User: The target is ThiS, a sulfur carrier protein from Burkholderiales. Where does this antibody Fv sit on it?

Target: MSRNANLTTPAPARSATAAPTGDARRNIRFNGEAMQTAAPTLQALLDARGLDPTRQAFVCAVNGTFVPRTRWAGQVLAADDCVDIITPVVGG

Starting Fv: VH: QVQLVQSGAEVKKPGASVKVSCKAFGYTSTDSMAHWVRQAPGQGLEWVGWIIFAVGIANYAQKFQGRVTMTRDTSISTAYMELSRLRSDDTAVYYCARRNPPDLTRFIWGQGTMVTVSS VL: DIQMTQSPSSVSASVGDRVTIACRASESISKNLNWYQQRPGKAPQLLIYAASSLESGVPSRFSGSGSGTDFTLTINSLQPEDFATYYCQQSLSTRLTFGGGTKLEIK

Structure prediction before any mutation:
């Protein structure tokens, strides 16, 4: 069974933890919006934004490729990466 | 030697539905997305949507929202696209496409399925 | 969505000519751009991936260049079999988009 999904940013579980500041910042796209981040991995980016898949289900893609939850910590982010957060749309 | 094989050509009346299949052979991961792209006669390529095999979540181009449903059967490595309330301008070749790791920019394409909608 | 603008829409050229086709993205896609050749009645065939990498089996007269928003496909020494339509495609977003195509007609 498939669900219709949208590119939407889930509500943060809590106030986002501040990303490390400093000289390692890079430009990325996040659900189509340009942003700067110092996060080295997808997991770090999600943590910095307070995104918790146990609170609101979502899946991630980086540069058009689905990244399973078990690979988020190993997914290195590079300049100009496109990160898509996709939430299921529940009918009804 | 990854290969995508699609179901055969379909002829439909306006108002009907069509369901096209795309079976993957070879080294495809269950984590991959299957994309659907169509091409009307003499026209360019138009993205319809994708489905993620592992979780069954789909995303559709706005033009097709409400008329397209994408599903998959992981046990036979097959993706499906169903388009309902067909009209003559849905006449097109429908392609499935998937990224072909390890180079994630490359895509492989199915052979295409001609869907003709005529009165 | 990332808009892909392709020019020209058609071109007529002679065997042996050098042909250049342009593709512009509405926002930076880095090197996430593919070029396809589509012969009449056939599925699109990958020519160039990652902006400049030649797909296996593609003749060396094809080359791609560019990064960011502006990309070029070049065919050096055009051959009769190069009569086809060419499409660019961005591969950065999960929502794929294509250029409108360039029909190459051999004089």
């Amino acid at each position: 069974m498939s669900r219709n999904a949208n590119l939407t940013t889930p509500a943060p579980a809590r106030s986002a933890t501040a990303a490390p500041t400093g000289d390692a910042r890079r430009n990325i796209r996040f659900n189509g919006e340009a942003m700067q981040t110092a996060a080295p991995t997808l997991q770090a980016l999600l943590d910095a934004r307070g995104l918790d898949p146990t609170r609101q289900a979502f899946v991630c893609a980086v540069n058009g490729t689905f990244v399973p939850r078990t690979r988020w910590a190993g997914q290195v982010l590079a300049a100009d990466d496109c990160v898509d957060i996709i939430t299921p749309v529940v009918g009804g | 030697q990854v290969q995508l094989v699609q179901s055969g050509a379909e002829v439909k009346k306006p108002g009907a539905s069509v369901k096209v299949s795309c079976k993957a052979f070879g080294y495809t991961s269950t984590d991959s997305m299957a994309h659907w792209v169509r091409q009307a006669p003499g026209q360019g390529l138009e993205w319809v949507g994708w489905i993620i095999f592992a979780v069954g979540i789909a995303n559709y181009a706005q033009k097709f929202q409400g008329r397209v449903t994408m599903t998959r059967d992981t046990s036979i490595s097959t993706a499906y696209m169903e388009l309902s309330r067909l009209r003559s301008d849905d006449t097109a070749v429908y392609y499935c496409a998937r990224r072909n790791p390890p180079d994630l920019t490359r895509f492989i394409w199915g052979q295409g399925t001609m869907v003709t909608v005529s009165s | 969505d990332i808009q892909m603008t392709q020019s020209p829409s058609s071109v007529s050229a002679s065997v042996g000519d050098r042909v250049t086709i342009a593709c512009r993205a509405s926002e930076s896609i880095s090197k996430n751009l593919n070029w396809y050749q589509q012969r009449p009645g056939k599925a699109p065939q990958l020519l160039i991936y990652a902006a400049s990498s030649l797909e296996s089996g593609v003749p060396s007269r094809f080359s791609g260049s560019g990064s960011g928003t502006d990309f070029t496909l070049t065919i050096n020494s055009l051959q009769p079999e190069d009569f086809a339509t060419y499409y660019c495609q961005q591969s950065l977003s999960t929502r794929l988009t294509f250029g409108g195509g360039t029909k190459l007609e051999i004089k």

Model: It covers strands and loops, including the target's N-terminal stretch, the Asn63 to Phe66 loop and Ile86. These structures and outcomes are predictions, and experiments might show something different. Numbering is sequential along each chain; antibody residues carry VH or VL, and unlabelled residues are the target's. Each mutant is compared with the baseline, the best design so far.

User: What does VH I52W/N59F do?

Model: VH Ile52 rests against Phe66, and VH Asn59 hydrogen-bonds to the Ala5 backbone. The predicted effect is negative, with no reliable pose. The aromatic rings may crowd the site, but neither change can be blamed individually.

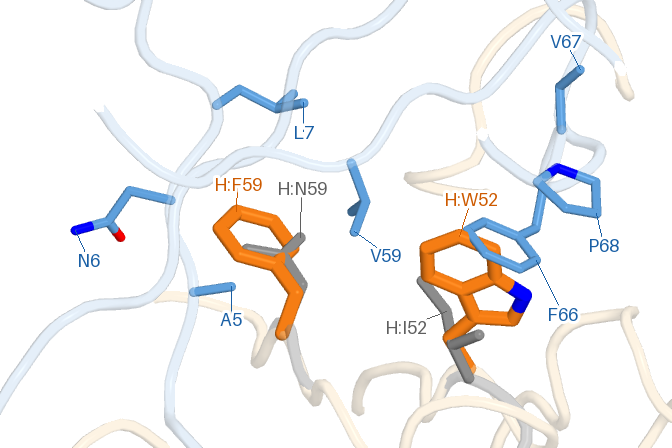
VH I52W/N59F overlaid on the earlier pose near Ala5 and Phe66, with old side chains gray, new ones orange and target residues blue. These views use one predicted model apiece and draw its polar contacts as dashes; the discussion ignores those that don't recur across predictions.

User: And VH D31S?

Model: VH Asp31 forms a salt bridge with Arg71. The mutant is inferior by the score. Its placement is uncertain, perhaps because serine cannot supply that charge pairing.

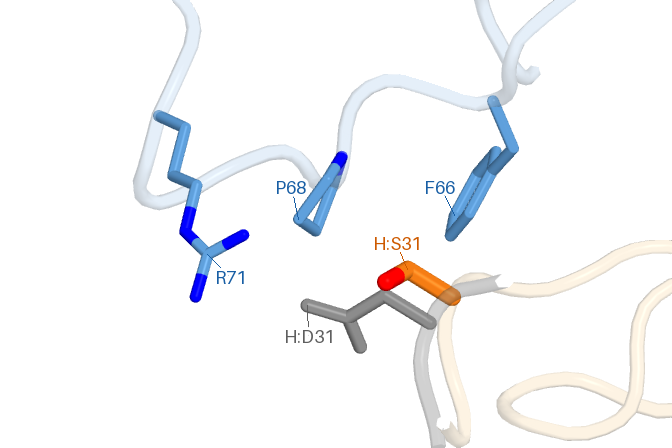
VH D31S with Phe66, Pro68 and Arg71.

User: What about VH A58L?

Model: VH Ala58 makes backbone hydrogen bonds with Arg3 and Ala5. The change is computed to be unfavorable, leaving no dependable pose. Leucine may be too bulky where the backbones pair.

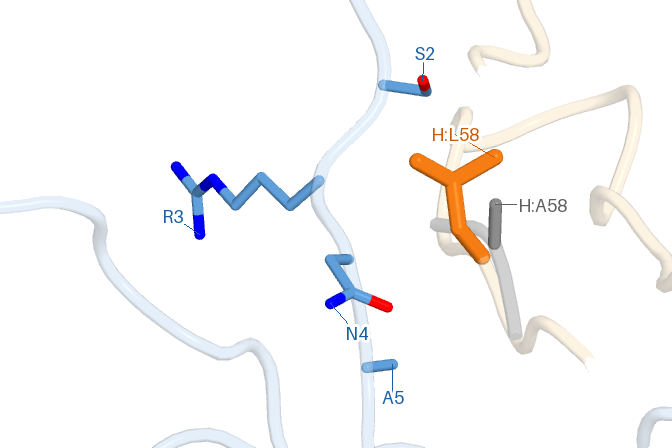
VH A58L overlaid on the earlier pose, beside Ser2 through Ala5.

User: How does VL S93T fare?

Model: VL Ser93 only grazes Gly64 and Asp84. The predicted effect is positive, making this the baseline. The pose shifts, and threonine also brushes Cys82. Its branched side chain may steady the antibody loop, though such light contacts explain little.

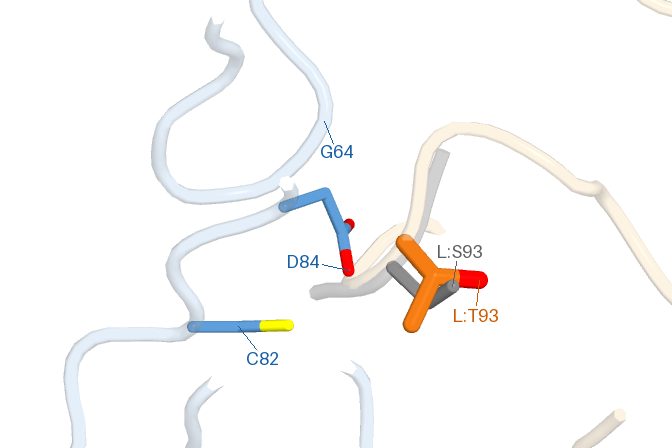
VL S93T with Gly64, Cys82 and Asp84.

User: What happens with VH D31H?

Model: In the shifted pose, VH Asp31 just brushes Phe66. Histidine is computed to be strongly unfavorable, and no clear pose emerges. As with serine, losing the negative charge may matter.

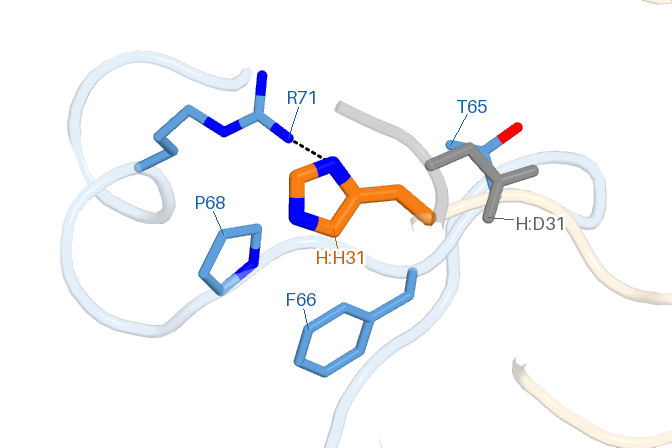
VH D31H with Thr65, Phe66, Pro68 and Arg71.

User: And VH D31Q/L104Q?

Model: VH Asp31 lightly touches Phe66, while VH Leu104 lies against Thr65. This mutant is far inferior by the score and cannot be placed reliably. The lost charge is again a suspect, although this pair alone cannot separate the changes.

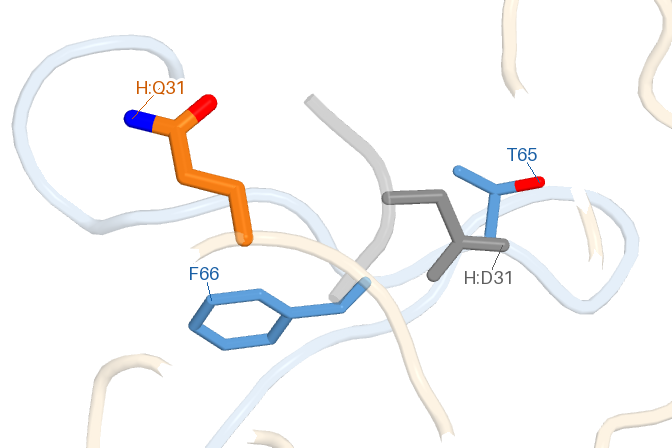
VH D31Q overlaid on the earlier pose, near Thr65 and Phe66.

User: What about VH N59W with VL T94R?

Model: VH Asn59 now skims Ile86, and VL Thr94 sits against Gly64. Together they have a negative predicted effect. The pose is unresolved; either larger side chain might obstruct a close approach.

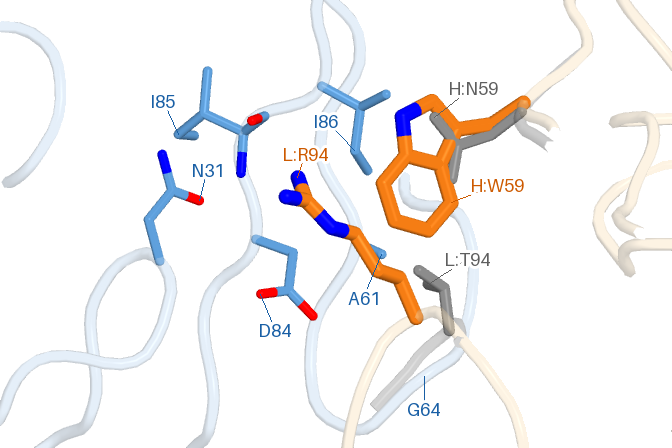
VH N59W and VL T94R overlaid on the earlier pose, near Gly64, Asp84 and Ile86.

User: What does VH L104Q do alone?

Model: VH Leu104 contacts Thr65. Glutamine is superior by the score and joins the baseline. It keeps that contact, plausibly suiting threonine's polar surface better. The pose shifts: VH Asp31 meets Pro68, VH Gly56 and VH Ala58 gain backbone hydrogen bonds with Arg3, and VH Ile52 leaves Val59. This points to VH D31Q as the liability in the earlier pair.

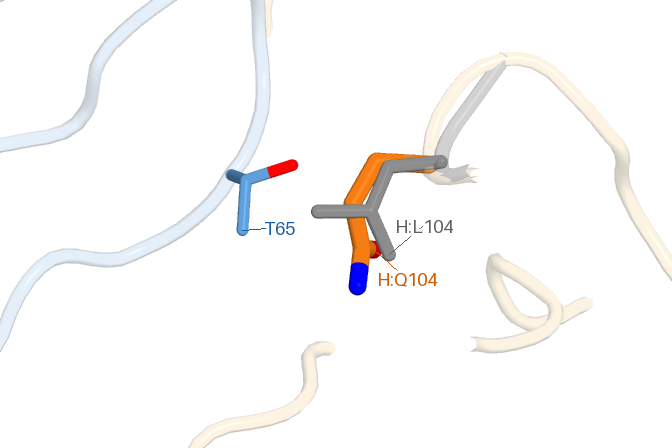
VH L104Q beside Thr65, with the old binder overlaid on the new pose.

User: And VH Q104H with VL S30E?

Model: VH Gln104 rests on Thr65, while VL Ser30 has no steady partner. The predicted effect is strongly negative, without a trustworthy pose. The rigid histidine may fit poorly, or glutamate may repel an acidic target residue.

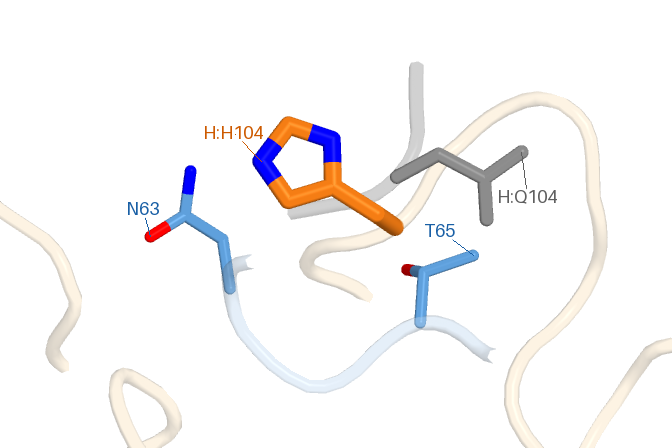
VH Q104H with Asn63 and Thr65.

User: How about VL S30T/N32Y?

Model: Neither original residue touches the target consistently. The pair is computed to be favorable and is carried forward. VL Thr30 meets Asp80, while VL Tyr32 lies against Asn63 and hydrogen-bonds to it. The wider interface probably helps, though each change's share is unknown.

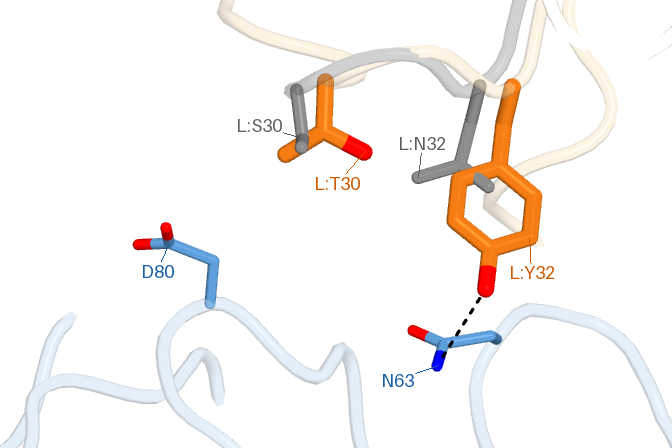
VL S30T/N32Y with Asn63 and Asp80.

User: What does VL L92T do?

Model: VL Leu92 nestles against Asn63 and Cys82, and its backbone hydrogen-bonds to that of Gly64. The predicted effect is neutral, so the baseline stays. Threonine keeps the bond but loses the packing. New hydrogen bonds, from VH Gln65 to Asn4 and the VL Thr94 backbone to Asp84, may compensate.

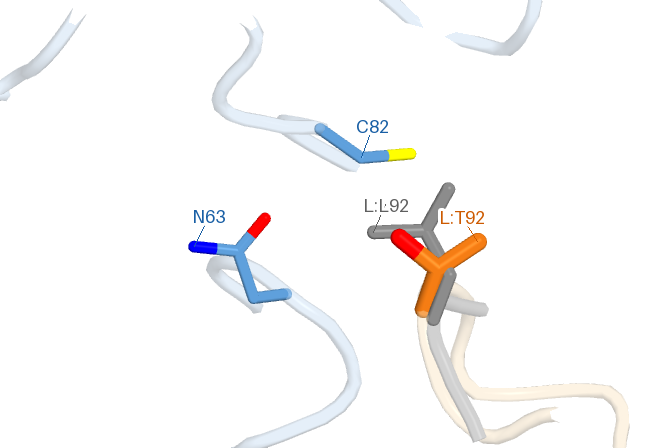
VL L92T with Asn63 and Cys82.

User: And VH A34M with VL L92S?

Model: VH Ala34 has no stable target contact; VL Leu92 still engages Asn63, Cys82 and Gly64. By the score this mutant is superior, and it becomes the baseline. Serine retains only the Gly64 backbone bond, and methionine finds no steady partner. The contacts do not explain the gain or show which change supplies it.

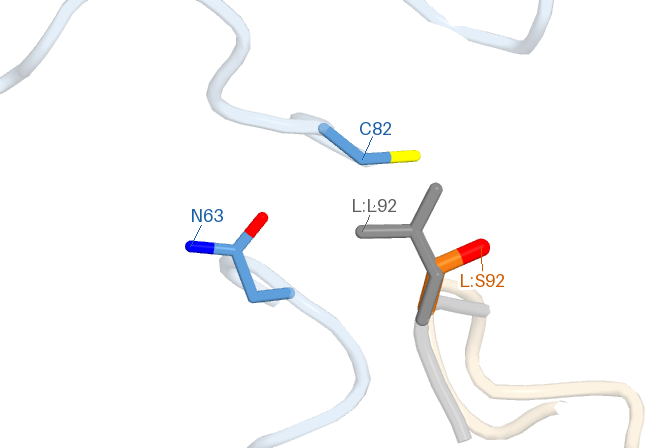
VL L92S with Asn63 and Cys82.

User: What about VH D31M?

Model: VH Asp31 now lies against Phe66 and Pro68. Methionine is computed to be unfavorable. It keeps both contacts in a shifted pose, and other VH residues gain packing with Phe66, Val59 and Ile86. That apparently cannot replace a short, acidic side chain.

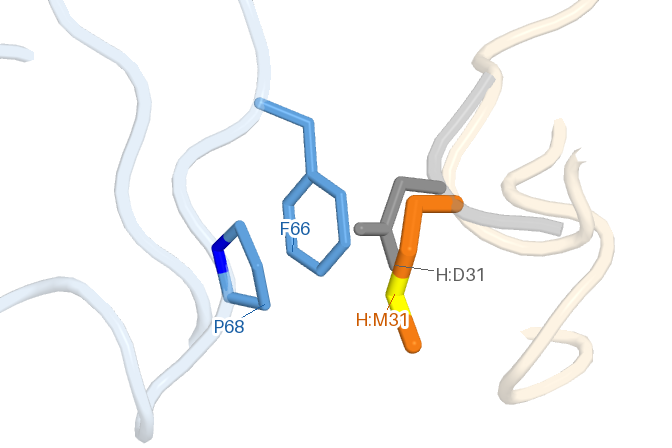
VH D31M with Phe66 and Pro68.

User: How does VH W50E/G56D fare?

Model: VH Trp50 covers Ile86, and VH Gly56 pairs with the Arg3 backbone. The mutant is inferior by the score. Glutamate scarcely reaches Ile86, and aspartate loses the backbone bond. These losses probably outweigh packing gained elsewhere with Phe66, Val59 and Cys82.

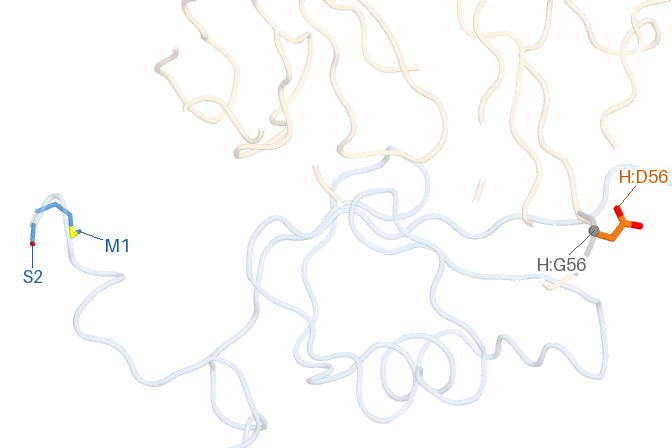
VH G56D with Met1 and Ser2.

User: And VL S91H?

Model: VL Ser91 makes glancing contact with Asn63 and Gly64. The mutant is about level by the score, so the baseline stands. Histidine touches them just as lightly. VH Met33 gains contact with Phe66 while VH Gln104 loses Thr65, possibly an even trade.

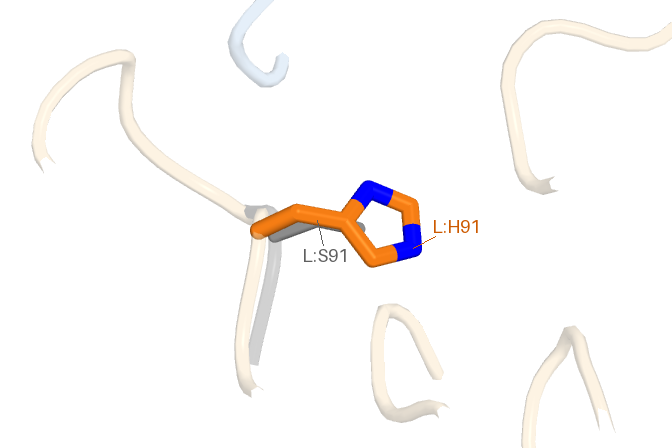
VL S91H, with no target residue near enough to draw.

User: Which design is best overall?

Model: The one carrying VH A34M/L104Q and VL S30T/N32Y/L92S/S93T. It is far superior to the start by the score, with a confidently predicted interface.

Its sequence: VH: QVQLVQSGAEVKKPGASVKVSCKAFGYTSTDSMMHWVRQAPGQGLEWVGWIIFAVGIANYAQKFQGRVTMTRDTSISTAYMELSRLRSDDTAVYYCARRNPPDQTRFIWGQGTMVTVSS VL: DIQMTQSPSSVSASVGDRVTIACRASESITKYLNWYQQRPGKAPQLLIYAASSLESGVPSRFSGSGSGTDFTLTINSLQPEDFATYYCQQSSTTRLTFGGGTKLEIK

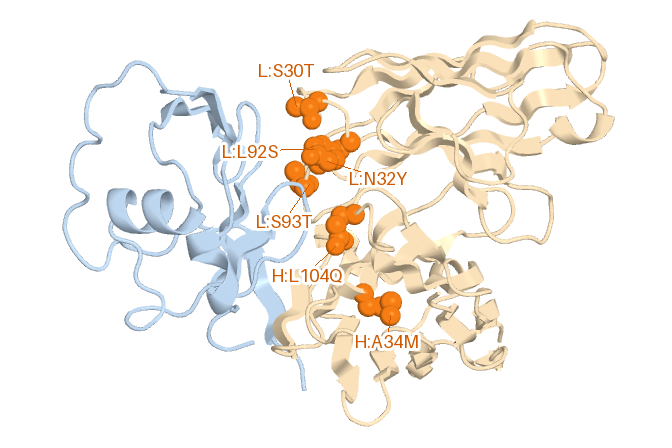
The final complex, with the target pale blue, the binder pale orange and side chains that differ from the start as orange spheres.

User: What does this target want from a binder?

Model: The predictions favor small residues at VH 56 and 58, pairing with the target's N-terminal backbone, beside a hydrogen-bonding VH Asn59. Hydrophobic VH Trp50 and VH Ile52 cover Ile86 and Phe66, and aspartate beats every alternative tried at VH 31.

Around the Asn63 loop, they favor side chains with polar groups: VH Gln104 at Thr65, threonine at VL 93, and VL Tyr32 at Asn63 together with VL Thr30 at Asp80. VH Arg99 and the VL 92 backbone hold Gly64, with no need for a large side chain at VL 92, while VL Glu27 pairs with Arg29.

They argue against removing the charge at VH 31 or adding bulk at VH 58. Less certainly, since the evidence comes from paired changes, they disfavor aromatics at VH 52, 59 and 104, arginine at VL 94, and acids at VH 50, VH 56 and VL 30.